# Side-chain substitutions in a minibinder for a CheW-like protein

The target is a CheW-like domain-containing protein from a BD1-7 clade bacterium.

Target sequence: MSTTSTTVSQNTLLCQIESNILLLPDVSVAEIIDYQPVESDDDMPTWFLGLLDWRELEIPLVSLEALKDNTFFSHSSTLKIIIVNSTSHRDDFAYWGFVAAEAPKMRRLVKDQLTAGELSDSEFVRAVARMDDDTVLIPDLAAIETQIAELIC

Starting minibinder: SIFYLKDEDKEEIKKVIDDELDDPKYGDIVEKIKYFYEDKDGNLHYKTKDGNEYVASLDEKDSEFYKFLKELQKELKKLRFKILVDWINN

In silico complex, binder last:
Amino acid sequence: MSTTSTTVSQNTLLCQIESNILLLPDVSVAEIIDYQPVESDDDMPTWFLGLLDWRELEIPLVSLEALKDNTFFSHSSTLKIIIVNSTSHRDDFAYWGFVAAEAPKMRRLVKDQLTAGELSDSEFVRAVARMDDDTVLIPDLAAIETQIAELIC
Amino acid sequence: SIFYLKDEDKEEIKKVIDDELDDPKYGDIVEKIKYFYEDKDGNLHYKTKDGNEYVASLDEKDSEFYKFLKELQKELKKLRFKILVDWINN
């Protein structure tokens, strides 16, 4: 364990996805935009919402809650889309998006503000942490991207 | 998103960059860069510690320097994610 990590702070985003809060480094997020519906395909899994037109690109748009918990996507008027850089499938799609229930909150964190949470059995969760009274999930972006690529590539 | 090269991150990044690119000049460049960001057109803007700002254009995407900045961007994202996971695992 590196001893220098105790003095390092990091800007992060807390992204509410229906019943779960995701924690991401802010550098993982390319843009936050208002939700806009995409053309759906009844033959696709419910977690795959479709292709979003963004910056002259068509990129995958997904519901991470639906993917993780095998549930249905639920619309609301406060939705945002979080555009992230692809970490493991950049040649297939340089970016992708997921739906957040509201505008993400920025937090500048240091190590002492996070403790280990109850382990998750989801392959799409990299780690679980406690932050104050909240449980936050660190998503496994590579696993999610592989699932998207298997579906559309 | 703005990528700040904090002093505490530079040693880890320099090690990874030296392993990946096998050219010690890039370690010197990592020391010099204060921050960089990618604009919506894919151009990389960077600022050095002496206050100068430069642009590495997407038109020069095959250039050695543009490729270096893209690799640095990738490694910083990986490092930030690794740090979050390491904080949880202690």

All structures here are computer models, and the binding effects are predicted from them rather than measured.

1. When F3->H is modeled in the binder, the complex is stabilized. In a binder loop, F3 rests on target V27, whereas histidine reaches both V27 and D26. A polar ring may suit this mix of acidic and nonpolar neighbors. Binder E38 also gains a salt bridge to target R55. H3 is carried forward into the parent, the design on which each new mutant is built and against which it is judged.

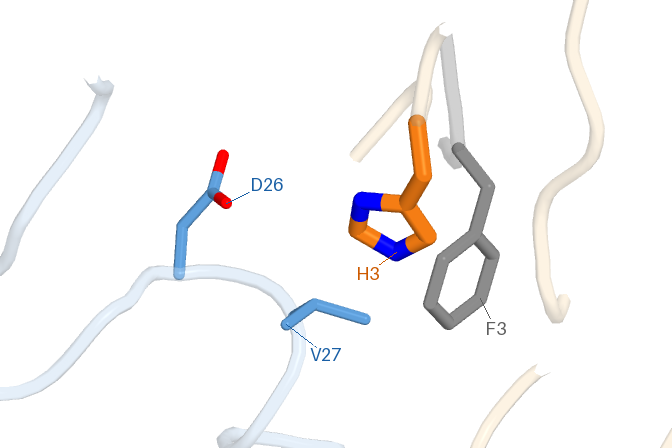
F3->H beside target D26 and V27, with the old side chain gray, the new one orange and target residues blue. Throughout, dashed lines are the polar contacts of just the one model drawn; only those that persist from model to model count as bonds in the text.

2. Under L58->Y + E71->Y + I88->V, predicted affinity goes up. In binder helix 3, Y71 trades a salt bridge with target R90 for packing on target H89. The smaller V88 keeps target L114, A116 and A129 but loses I138, while loop residue Y58 only grazes target L57. No substitution can be credited alone, and all three enter the parent.

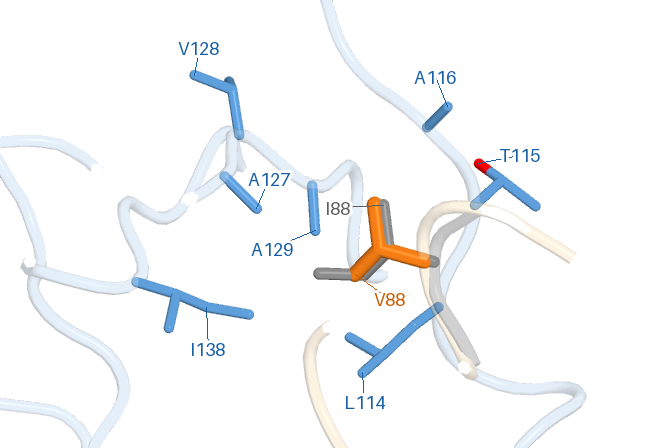
I88->V among target L114, A116, A129 and I138.

3. The S1->V + D39->Y + W87->L mutant is predicted to bind far less tightly than the parent, and no reliable complex emerges. Binder W87, in helix 3, had spanned target V8 to Q10 and L109 to L114, a surface probably too broad for leucine. However, D39 had also bonded through its backbone to target R55, and S1 had brushed target D26, so the cause is not isolated.

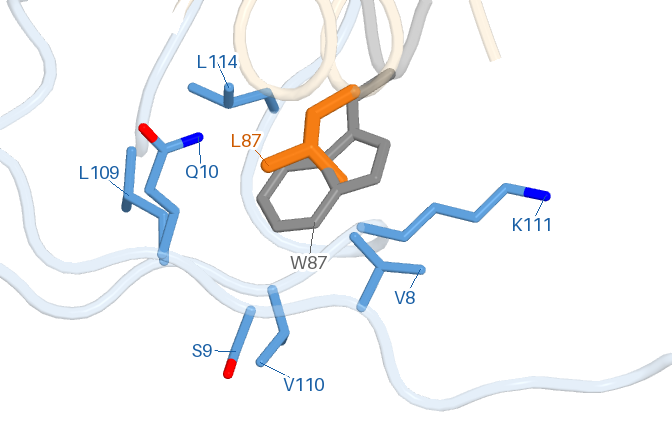
W87->L with target V8, Q10, V110, K111 and L114.

4. For K40->N + K70->M + Q73->T, the prediction is a steep decline from the parent. Binder loop residue 40 loses its backbone hydrogen bond to target R55, and methionine cannot reproduce the bond from K70 to target Y95. T73 gives up only light contacts. Binder E38 also parts from target R55 and Y95, suggesting that this whole polar patch loosens.

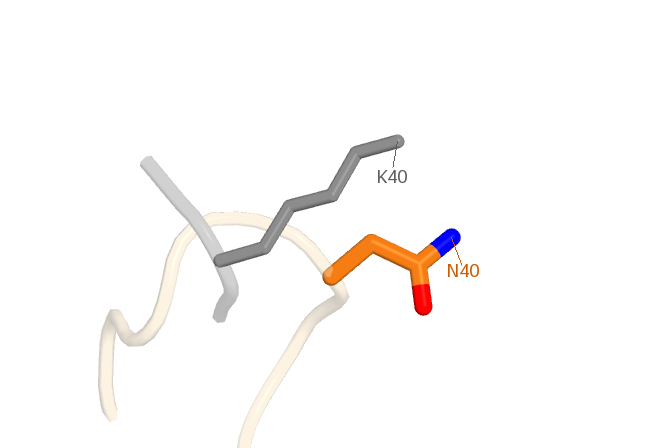
K40->N with the old binder laid onto the new pose and no target residue near enough to draw.

5. If R80->Q + F81->L + V88->S were made, binding would probably be compromised. Along binder helix 3, Q80 preserves the arginine's contacts, but L81 loses target L24 and I138. S88 exchanges packing on target L114, A116 and A129 for a backbone hydrogen bond to A116. Reduced nonpolar coverage is a plausible cause.

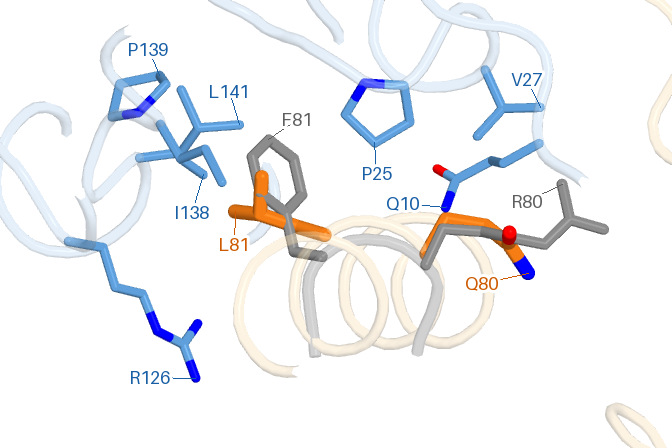
F81->L + R80->Q near target Q10, P25, V27, I138 and L141.

6. When E60->D is modeled, the complex is destabilized. Neither acid makes a lasting target contact from this binder loop, so local contacts do not explain the result. The salt bridge from binder E38 to target R55 disappears, which hints at an indirect effect.

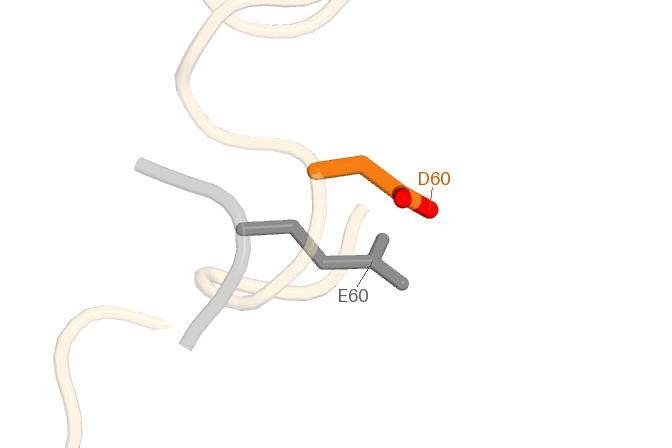
E60->D, with no target residue near enough to draw.

7. Under I2->V + K74->E + L84->M, computed affinity holds steady. Binder M84 keeps target L23 and P25 and picks up I138 in place of Q10 and T12, so a flexible nonpolar chain seems acceptable here. E74 moves from target H89 to T87 and S88, and position 2 still just brushes target D26. The parent is retained.

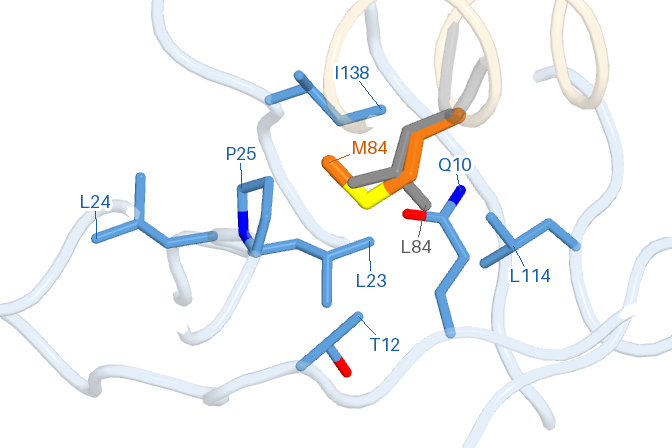
L84->M among target Q10, T12, L23, P25 and I138.

8. The E8->Y + K77->M + R80->Q mutant is predicted to bind about as tightly as the parent, which stays. Binder M77 forfeits the lysine's hydrogen bonds to target N85 and T87 but lies against both. Q80 still bonds to target Q10 and covers P25 and V27, while Y8, in helix 1, loses target T6. Positive charge appears dispensable at binder positions 77 and 80.

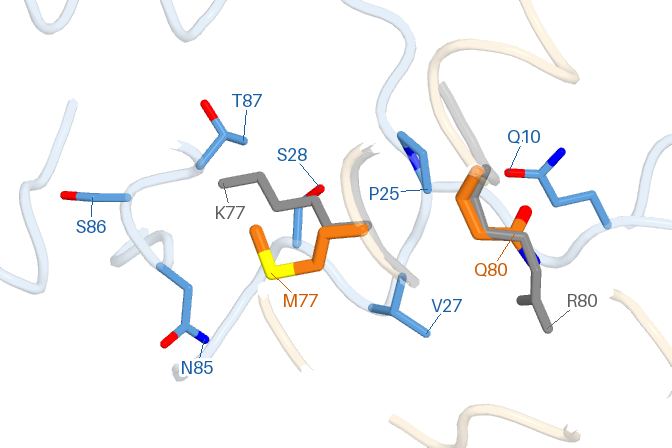
K77->M + R80->Q near target Q10, P25, V27, N85 and T87.

9. For K74->Y + E75->N + W87->Y, the forecast is a large decline from the parent. Binder Y87 retains target V110, K111 and L114 but loses V8, S9, Q10 and L109. N75 drops the hydrogen bond to target H89, and Y74 shifts to target T87 and S88. With mutant 3, this suggests that the site needs tryptophan's broad double ring, although neither mutant tests that alone.

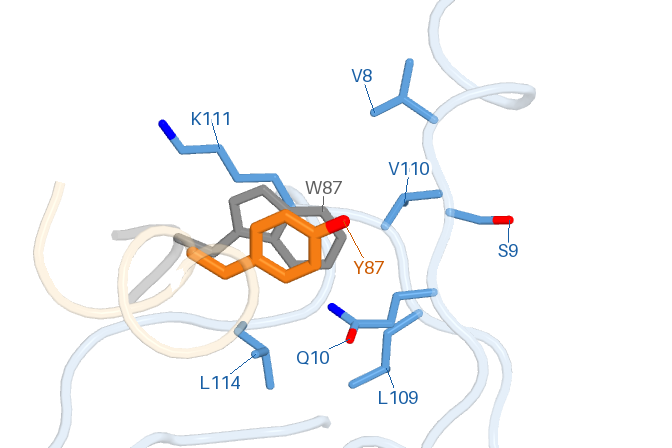
W87->Y with target V8, S9, Q10, V110, K111 and L114.

10. If Y71->R + E75->A + N90->Y were made, binding would probably be severely compromised. Binder positions 71 and 75 both let go of target H89, one losing ring packing and the other a hydrogen bond. At the binder's C terminus, Y90 lacks the backbone bond that N90 makes to target K111. Losses at both sites may add up.

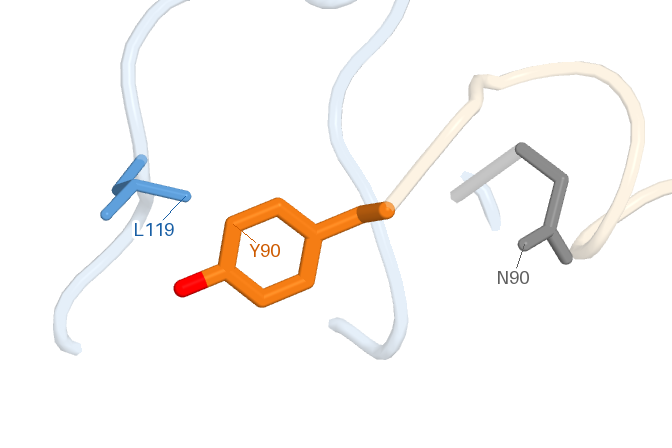
N90->Y near target L119, with the old binder laid onto the new pose.

11. When K40->H + E75->Q + K77->G is modeled, the complex is stabilized. Binder H40 packs against target E31 and hydrogen-bonds to it, replacing a backbone bond to target R55. Q75 only skims target H89, and G77 sheds the lysine's hydrogen bonds. Binder Y58 gains a bond to the backbone of target R55, and K70 one to target N85. Removing the lysine's bulk may let the helix settle differently, but the contributions are not separated. All three substitutions enter the parent.

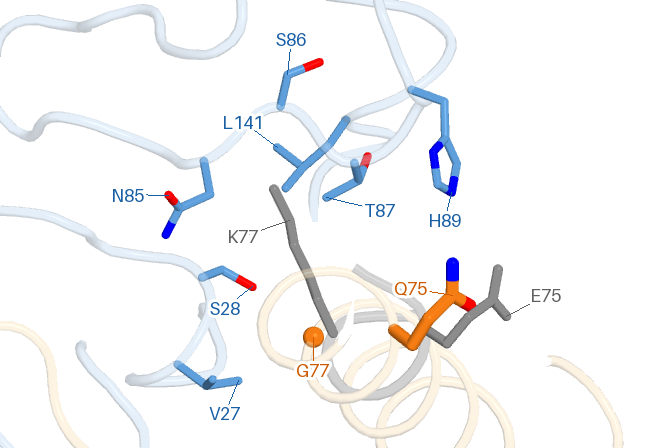
K77->G + E75->Q near target V27, S28, N85, T87 and H89.

12. Under E8->V + H40->K + L84->H, predicted affinity falls sharply, and the model finds no dependable binding mode. Binder L84 had nestled against target Q10, T12, L23 and P25, where burying a polar ring could be costly. The mutant also removes H40, the partner of target E31, and E8, which made only a glancing contact.

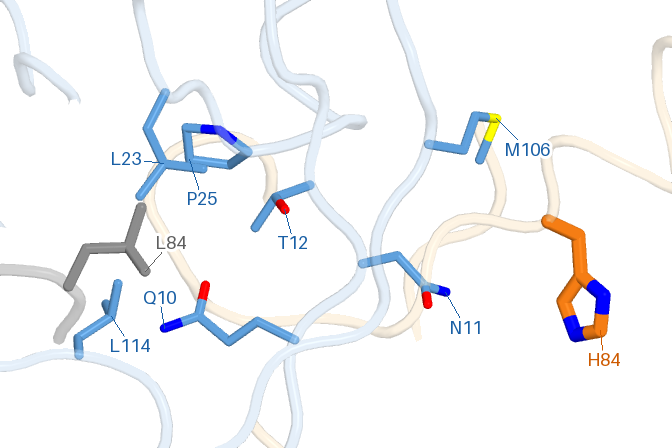
L84->H near target Q10, T12, L23 and P25, with the mutant laid onto the parent's pose.

13. The I83->K mutant is predicted to bind less tightly than the parent. In binder helix 3, isoleucine packs against target Q10, which lysine scarcely reaches. Binder K74 also loses target S86. This lone substitution suggests that a compact nonpolar side chain covers Q10 better than a long, charged one.

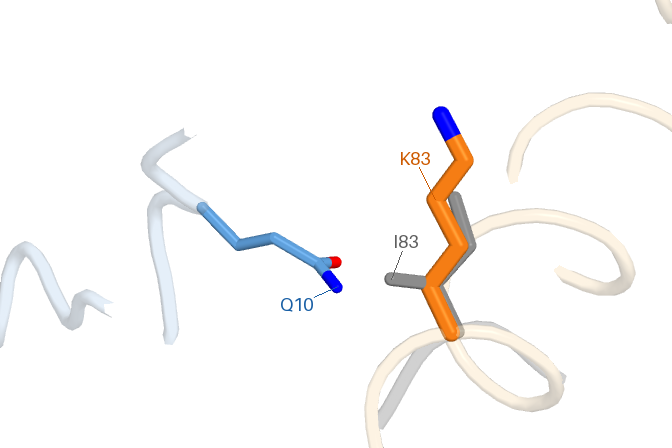
I83->K beside target Q10.

14. For H40->K + E60->D + G77->S, the prediction shows no real departure from the parent, which is kept. Binder K40 returns from target E31 to R55, S77 hydrogen-bonds to target S28, and D60 stays clear of the target. Since H40->K is tolerated here, L84->H becomes the likelier cause in mutant 12.

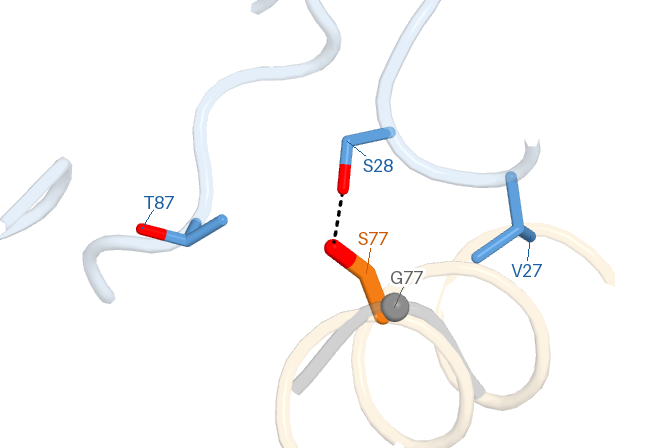
G77->S near target V27, S28 and T87.

15. If Q75->E + G77->S + F81->L were made, binding would probably be unchanged, so the parent stands. Binder E75 and S77 form hydrogen bonds to target H89 and S28, respectively, perhaps offsetting the loss of target L24 and P139 by L81. With F81->L tolerated here and R80->Q in mutant 8, suspicion in mutant 5 falls on V88->S.

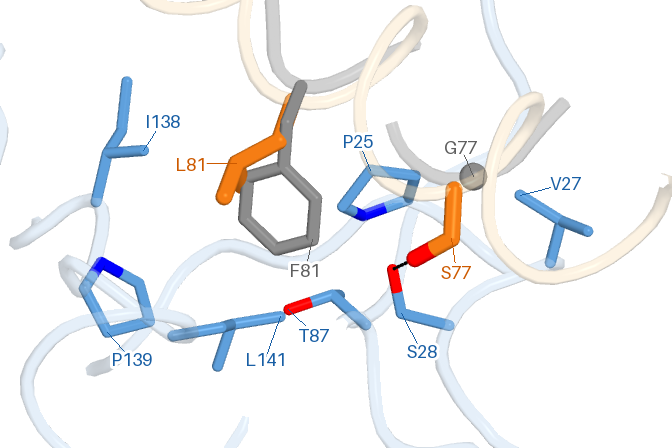
F81->L + G77->S near target P25, S28, I138, P139 and L141.

16. When E8->R + E38->A + V88->E is modeled, the complex is strongly destabilized, with no trustworthy docking arrangement. In binder strand 1, alanine cannot keep the salt bridge to target R55. E88 would put a charge against nonpolar target L114, A116 and A129. Either could explain the outcome more readily than the peripheral change at binder position 8.

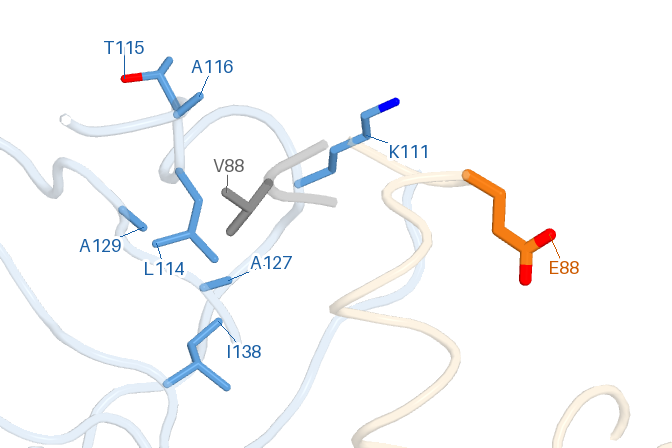
V88->E near target L114, A116 and A129, with the mutant laid onto the parent's pose.

17. Under K70->E + K74->R + L84->H, expected affinity drops steeply, again without a credible complex. Binder K70 had hydrogen-bonded to target N85 and Y95, and glutamate cannot donate such bonds. R74 keeps the charge of a lysine that lay on target S86. L84->H, shared with mutant 12, again points to a need for nonpolar packing on target L23 and P25, though it is never tested alone.

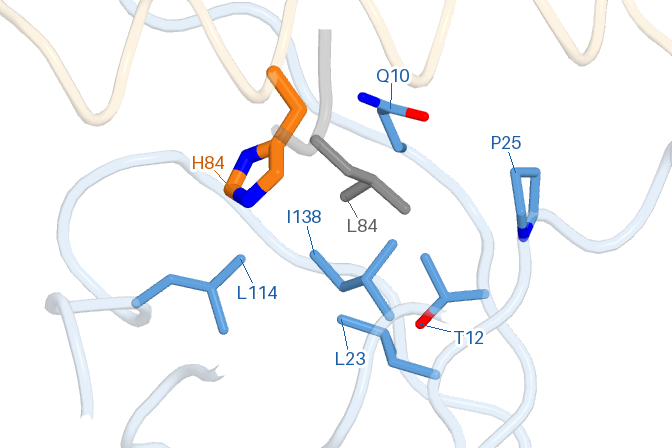
L84->H near target Q10, T12, L23 and P25, with the mutant laid onto the parent's pose.

The best design is mutant 11, which is predicted to bind far better than the starting binder. It carries F3->H + K40->H + L58->Y + E71->Y + E75->Q + K77->G + I88->V.

Final sequence: SIHYLKDEDKEEIKKVIDDELDDPKYGDIVEKIKYFYEDHDGNLHYKTKDGNEYVASYDEKDSEFYKFLKYLQKQLGKLRFKILVDWVNN

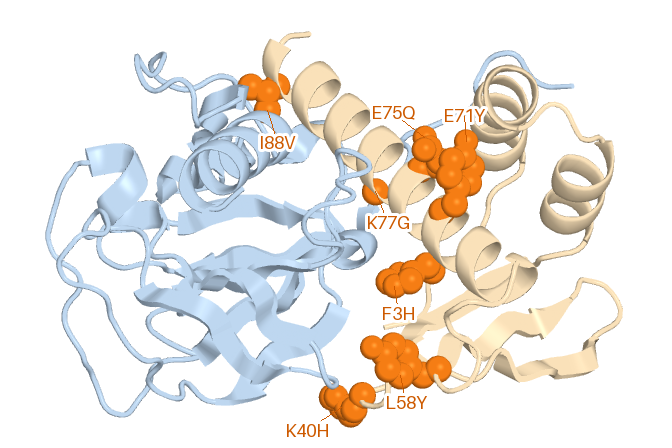
The final complex, with the target pale blue, the binder pale orange and side chains that differ from the start as orange spheres.

The predictions favor a binder whose helix 3 presents a nonpolar face to this target. That means tryptophan at 87 to span target V8 to Q10 and L109 to L114, and leucine or methionine at 84 for target L23 and P25. It also means phenylalanine, or in some settings leucine, at 81 for target P25 and L141, isoleucine at 83 for target Q10, and valine or isoleucine at 88 for target L114, A116 and A129.

Around this core, the models favor binder H3 beside target D26, E38 paired with target R55, K70 donating hydrogen bonds to target N85 and Y95, and Y71 against target H89. Binder positions 77 and 80 are more permissive. The predictions argue against smaller side chains at binder position 87, polar or charged ones at 83, 84 and 88, and loss of E38 or K70, although of these only the change at 83 is tested in isolation.